Student: How does a binder grip a helical surface where greasy patches alternate with charged and polar side chains? That is the problem posed by the IDEAL domain-containing protein from Paenibacillus.

Target: MALMVAQVHRQLAEIVHMNTTKEGFLVLGKPELKWVMQLLRVNYALVYQHDSLKELSLVAYEMGDAEWLHSLCAEIEKLETEVIKL

Starting minibinder: DDALELLDKVLDIQKFLLFIFKRLIKIMKIVVKEGKKSKSKKAKKIAKKLKKILKKYIKIGRKLFKIAQEIIIELQQEIIDEFDNQ

Predicted structure:
Amino acid sequence: MALMVAQVHRQLAEIVHMNTTKEGFLVLGKPELKWVMQLLRVNYALVYQHDSLKELSLVAYEMGDAEWLHSLCAEIEKLETEVIKL
Amino acid sequence: DDALELLDKVLDIQKFLLFIFKRLIKIMKIVVKEGKKSKSKKAKKIAKKLKKILKKYIKIGRKLFKIAQEIIIELQQEIIDEFDNQ
Repeated sequence: MALMVAQVHRQLAEIVHMNTTKEGFLVLGKPELKWVMQLLRVNYALVYQHDSLKELSLVAYEMGDAEWLHSLCAEIEKLETEVIKL
Repeated sequence: DDALELLDKVLDIQKFLLFIFKRLIKIMKIVVKEGKKSKSKKAKKIAKKLKKILKKYIKIGRKLFKIAQEIIIELQQEIIDEFDNQ
């Protein structure tokens, strides 16, 4: 997988940056922990969608459905392109 | 959070659709294979009819999967925007 930096990753990095002590310890209060848990769920959905599209493209290829394969490849490119800008 | 709860539910629906897709395609491959092997004209006609029905369900599933994906993307963006606007 190529390194892609989505907006959810930037938000997680922001939380870490703002909550790391001089000694390098990450210290999260309850509100920050709640956001981390939510953003991890968003990241899970993103990864699942990307993986699911790849699985479906293999199915479309095996069926010989070129129209569907092209549509799925376009959706994969869209997700990969927009993930960096999110 | 209502957006996060809905995200999880729609993601579960999408997982179910992907599972159904994989099974429908396996069944269609069997129907095509057994139709080609059969010497009975009646069995070949039934296999052809069943293949047509399975293709119809696959097409419906494609539309439902895309709708679920679009909803998931919208919910992800809502959660991301909520973090940025806090």

Tutor: It has to cover the greasy patches while finding partners for the polar groups. Every structure and outcome here is a prediction, untested by experiment. Swaps are in the binder, and the residues they touch are the target's.

Student: Does K29R/F65W strengthen binding?

Tutor: Yes, predicted binding strengthens, making this the current lead. R29, on the first helix, keeps the salt bridge to E62. On the second, W65 covers S52 as well as L56. The broader ring may help, though the swaps aren't tested separately.

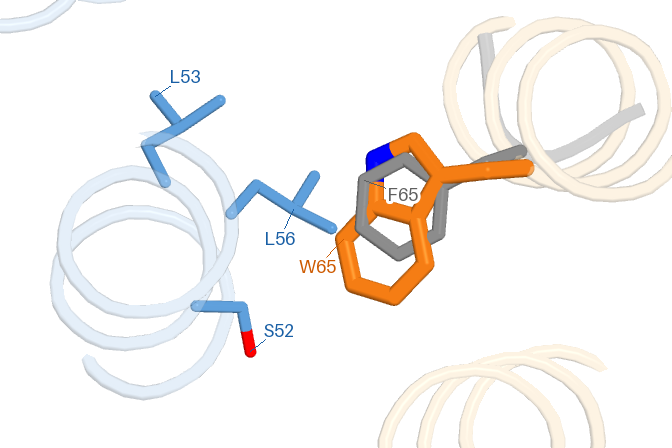
F65W beside target S52, L53 and L56, with the old side chain gray, the new orange and target residues blue. Throughout, dashed lines are the polar contacts of just the one model drawn; the text follows the consensus of the predictions, so the two can differ.

Student: Is L18V/I25G a gain-of-affinity change?

Tutor: No, predicted affinity is about unchanged, so the lead stays. L18 rested against E55, and I25 against V59 and E62; their smaller replacements only graze the target. Neither contact seems essential.

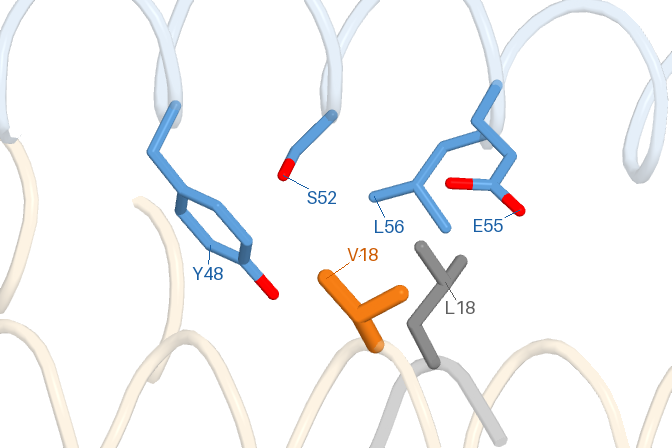
L18V with target Y48, S52, E55 and L56.

Student: Will K15H/Q86H let the binder engage more strongly?

Tutor: No, less strongly in the model. K15 hydrogen-bonded to Y44 and lay against Y44 and Y48; histidine bonds to Y48 instead. At the tail, H86 keeps glutamine's contacts with W35. Losing Y44 may be the cost.

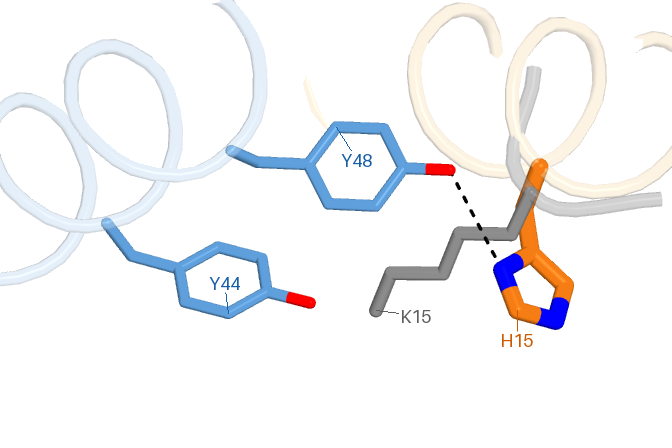
K15H with target Y44 and Y48.

Student: Assume K15M/I58V were introduced. Is binding predicted to drop?

Tutor: Yes, sharply, and the binder docks differently. M15 touches Y44 and A45 but cannot donate lysine's hydrogen bond. Position 58 trades M63 for L56 while keeping W68.

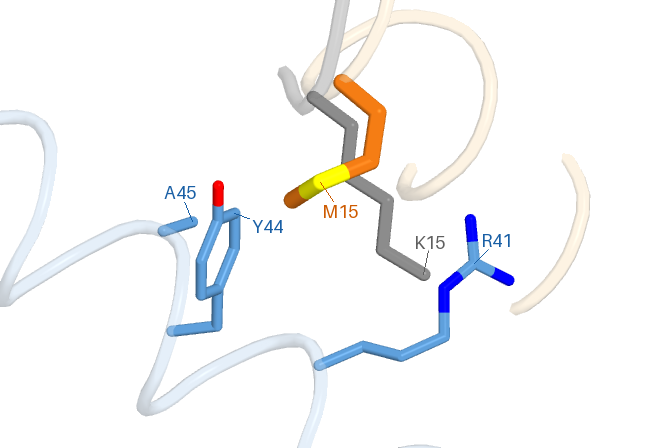
K15M near target R41, Y44 and A45, with the old binder overlaid on the new pose.

Student: Does K15Q/L18K strengthen binding?

Tutor: No, predicted binding weakens, again in another pose. Q15 finds no lasting partner, and position 18 moves from E55 to Y48. Polarity alone may not suffice at 15.

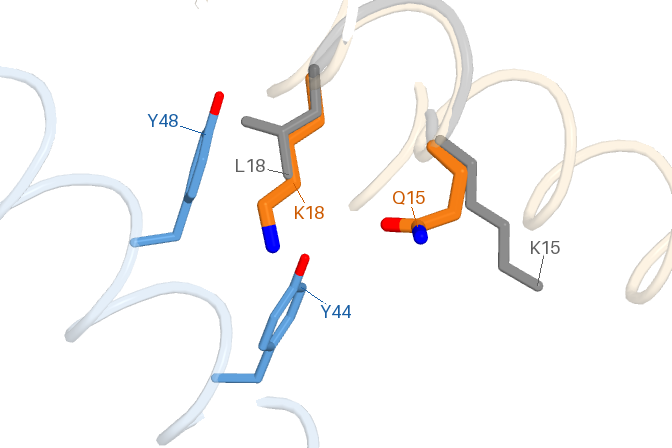
K15Q/L18K near target Y44 and Y48, with the old binder overlaid on the new pose.

Student: Does K15H/F21M bring a gain in affinity?

Tutor: No, computed affinity is about the same. This time H15 keeps the Y44 hydrogen bond, which fits the idea that this bond matters. M21 retains L56 but loses V59.

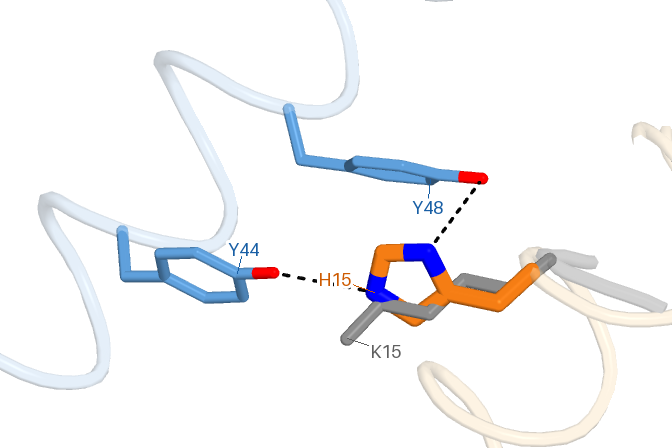
K15H with target Y44 and Y48.

Student: Will K15R/I80L make the binder engage more strongly?

Tutor: No, about as strongly, by prediction. Arginine, another long donor, preserves the Y44 bond and Y48 packing. L80 adds packing with Q11 and V42 to that with M4, Q7 and V8, without evident benefit.

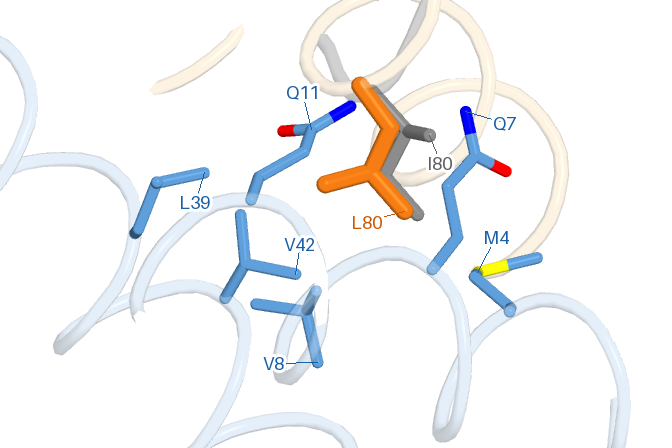
I80L among target M4, Q7, V8, Q11, L39 and V42.

Student: Suppose we make K15I/K22H. Is binding predicted to drop?

Tutor: Yes, and the pose changes. I15 meets R41 and Y44 without a hydrogen bond, while H22 lies on Y48, giving up lysine's salt bridge to E55. Either lost polar link could matter.

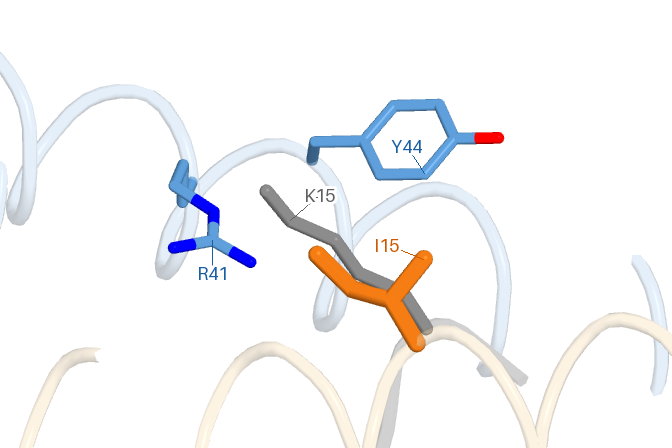
K15I near target R41 and Y44, with the old binder overlaid on the new pose.

Student: Does R62I/D84N strengthen binding?

Tutor: No, modelled binding gets weaker and the binder sits differently. R62 paired with D65 and leaned on W68; uncharged isoleucine meets L53 instead. N84 loses aspartate's hydrogen bond to Q11.

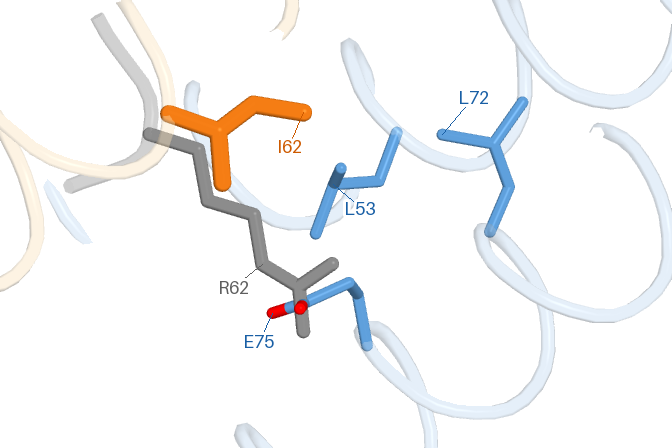
R62I near target L53, L72 and E75, with the old binder overlaid on the new pose.

Student: Does I73N/E82M improve affinity?

Tutor: No, it reduces predicted affinity. I73 nestled against M1 and M4, whereas polar asparagine just brushes M4. Position 82 touches W35 either way, so lost greasy contact at 73 is the likelier cause.

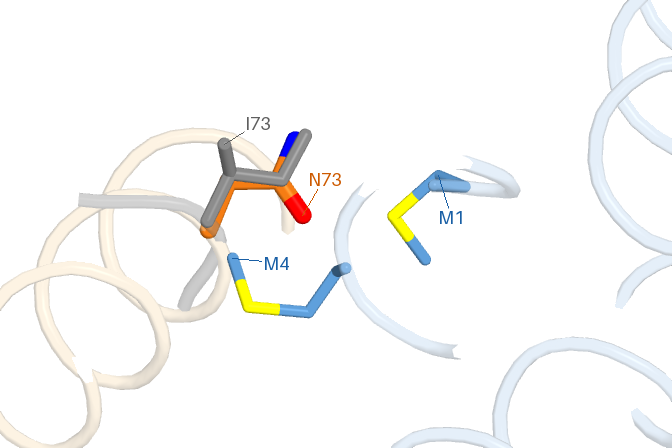
I73N with target M1 and M4.

Student: Will L11F/K15I let it engage more strongly?

Tutor: No, far less strongly in the prediction, with a different pose. L11 fitted against Y44, A45 and Y48; phenylalanine lands on R41 and V42. I15 touches Y44 but cannot hydrogen-bond to it.

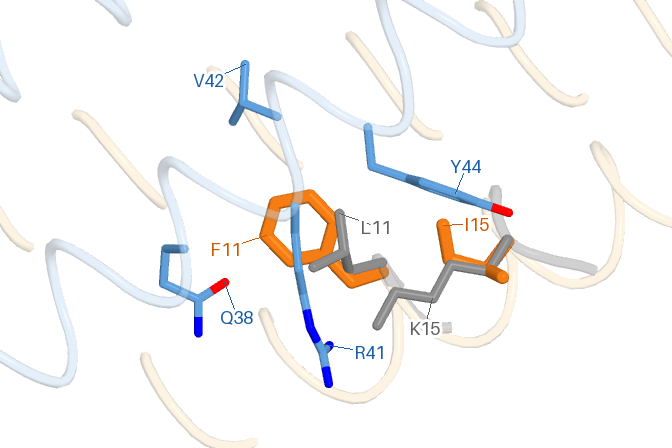
L11F/K15I near target Q38, R41, V42 and Y44, with the old binder overlaid on the new pose.

Student: Assume R62M/F83T. Is binding predicted to drop?

Tutor: Yes, steeply, and the binder relocates. M62 exchanges D65 and W68 for L72. F83 spanned Q11, I15, W35 and L39, while little threonine holds nothing steadily. That ring plausibly anchors this end.

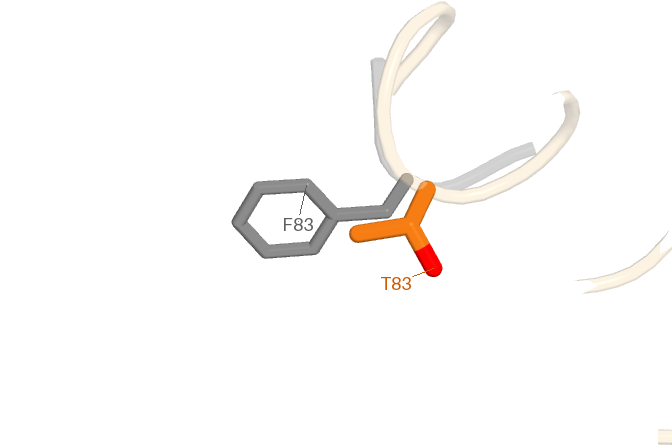
F83T, with the old binder overlaid on the new pose and no target residue near enough to draw.

Student: Does L11F/I25Y strengthen binding?

Tutor: No, predicted binding gets much weaker. F11 keeps leucine's three neighbours, and Y25 keeps V59 while trading E62 for M63. But the binder's Q14 and K15 lose their hydrogen bonds to Q49 and Y44, perhaps through crowding by the ring at 11.

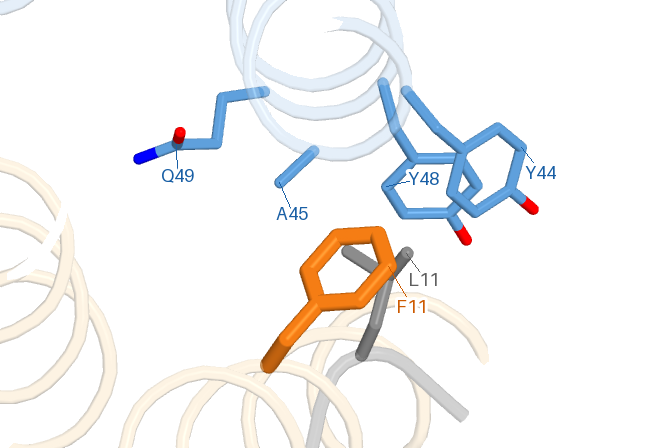
L11F with target Y44, A45, Y48 and Q49.

Student: Is K59R/Q76M a gain-of-affinity change?

Tutor: Yes, predicted affinity improves greatly, and this becomes the current lead. K59 hardly reached M63; arginine lies against it and forms a salt bridge with D65. M76 adds A45 to glutamine's M4, V42 and L46, putting a nonpolar chain in a nonpolar patch. Both may contribute.

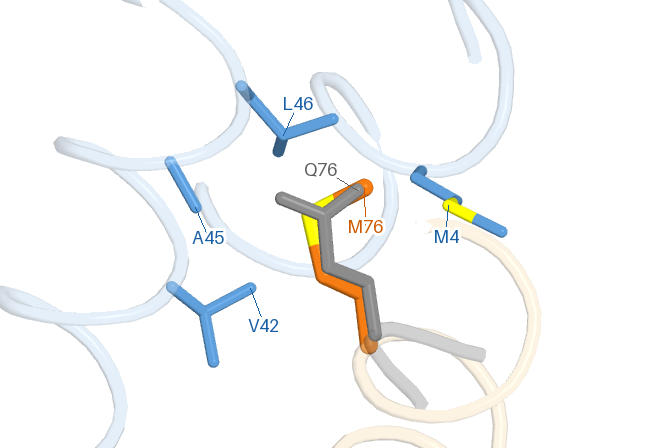
Q76M among target M4, V42, A45 and L46.

Student: Will D1N/Q14V let it engage more strongly?

Tutor: No, less strongly in the model. The previously unpartnered position 1 gains a hydrogen bond to Q38, but valine cannot make Q14's bond to Q49. That loss seems to outweigh the gain.

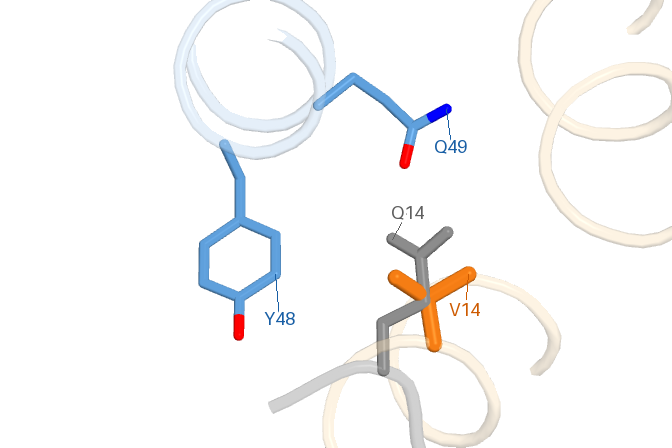
Q14V with target Y48 and Q49.

Student: Suppose we introduce L11A/M76T. Is binding predicted to drop?

Tutor: Yes, it is predicted to fall. Alanine loses leucine's hold on Y44, A45 and Y48, and threonine keeps only V42 and L46 of methionine's partners. Both are probably too short.

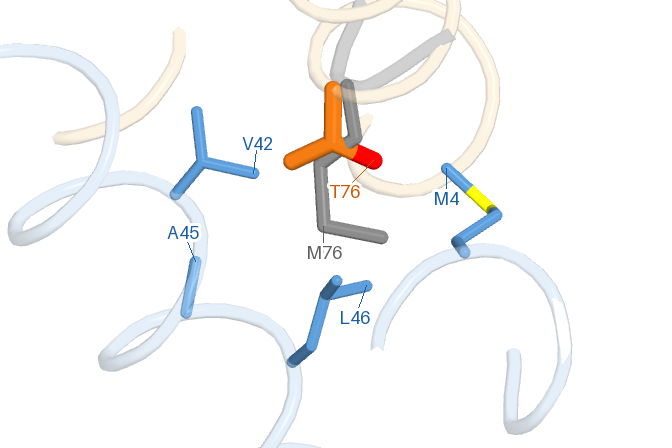
M76T among target M4, V42, A45 and L46.

Student: Does L11D/Q77H strengthen binding?

Tutor: No, computed binding weakens. Position 77 still touches M4. D11 gains a salt bridge to R41 but abandons Y44, A45 and Y48, suggesting that the charge pair cannot replace leucine's packing.

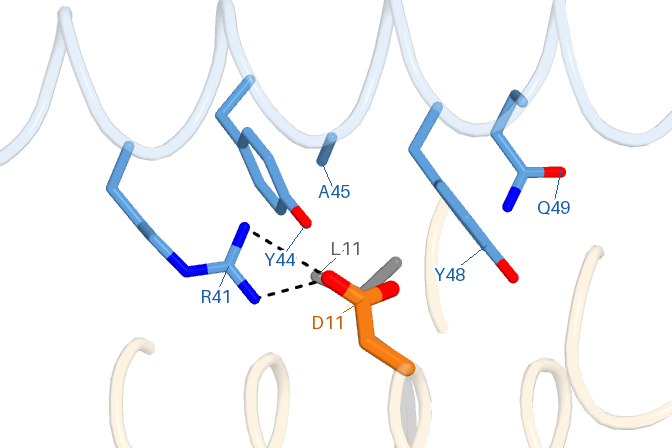
L11D with target R41, Y44, A45, Y48 and Q49.

Student: Does Q14Y/L18D bring a gain in affinity?

Tutor: No, predicted affinity falls greatly and the pose slips. Y14 exchanges the Q49 bond for one to A45's backbone. L18 covered Y48, S52 and L56 in this lead; aspartate scarcely reaches Y48. Shortening 18 to valine was tolerated earlier, so the new charge or the bulk at 14 may be responsible.

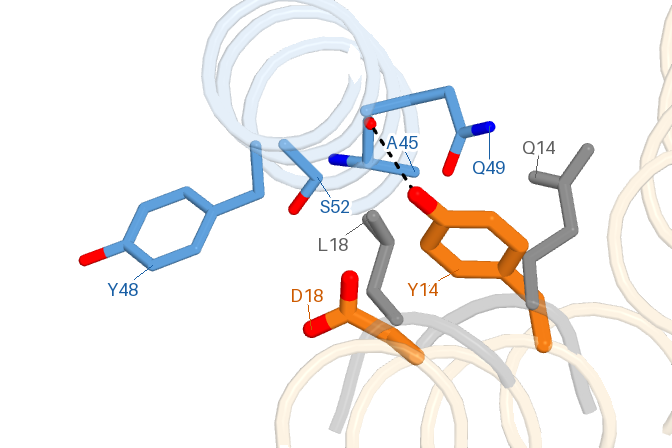
Q14Y/L18D near target A45, Y48, Q49 and S52, with the old binder overlaid on the new pose.

Student: Which design comes out best, and what does this target want?

Tutor: The one carrying K29R/K59R/F65W/Q76M, predicted to bind far better than the start, with a confidently modelled interface.

Final design: DDALELLDKVLDIQKFLLFIFKRLIKIMRIVVKEGKKSKSKKAKKIAKKLKKILKKYIRIGRKLWKIAQEIIIELMQEIIDEFDNQ

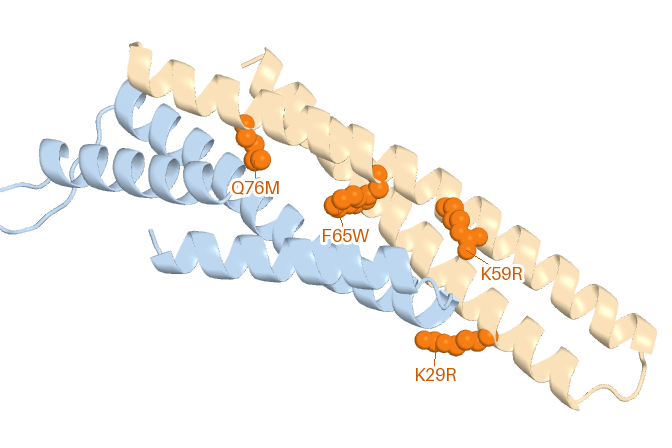
The final complex, with the target pale blue, the binder pale orange and changed side chains as orange spheres.

Tutor: Since the swaps came in pairs, individual preferences are inferences. On the first helix, the predictions favor leucine at 11 against Y44, A45 and Y48, glutamine at 14 for Q49, a donor reaching Y44 at 15, such as lysine or arginine, and a nonpolar residue at 18. Positive side chains at 22 and 29 meet E55 and E62.

On the second helix, they favor arginine at 59 for D65 and at 62 against W68, tryptophan at 65 over L56, isoleucine at 73, methionine at 76, isoleucine or leucine at 80, and phenylalanine at 83 by W35.

They argue against making 11 aromatic, tiny or charged, putting greasy side chains at 15, charging 18, or placing small polar residues at 73, 76 and 83.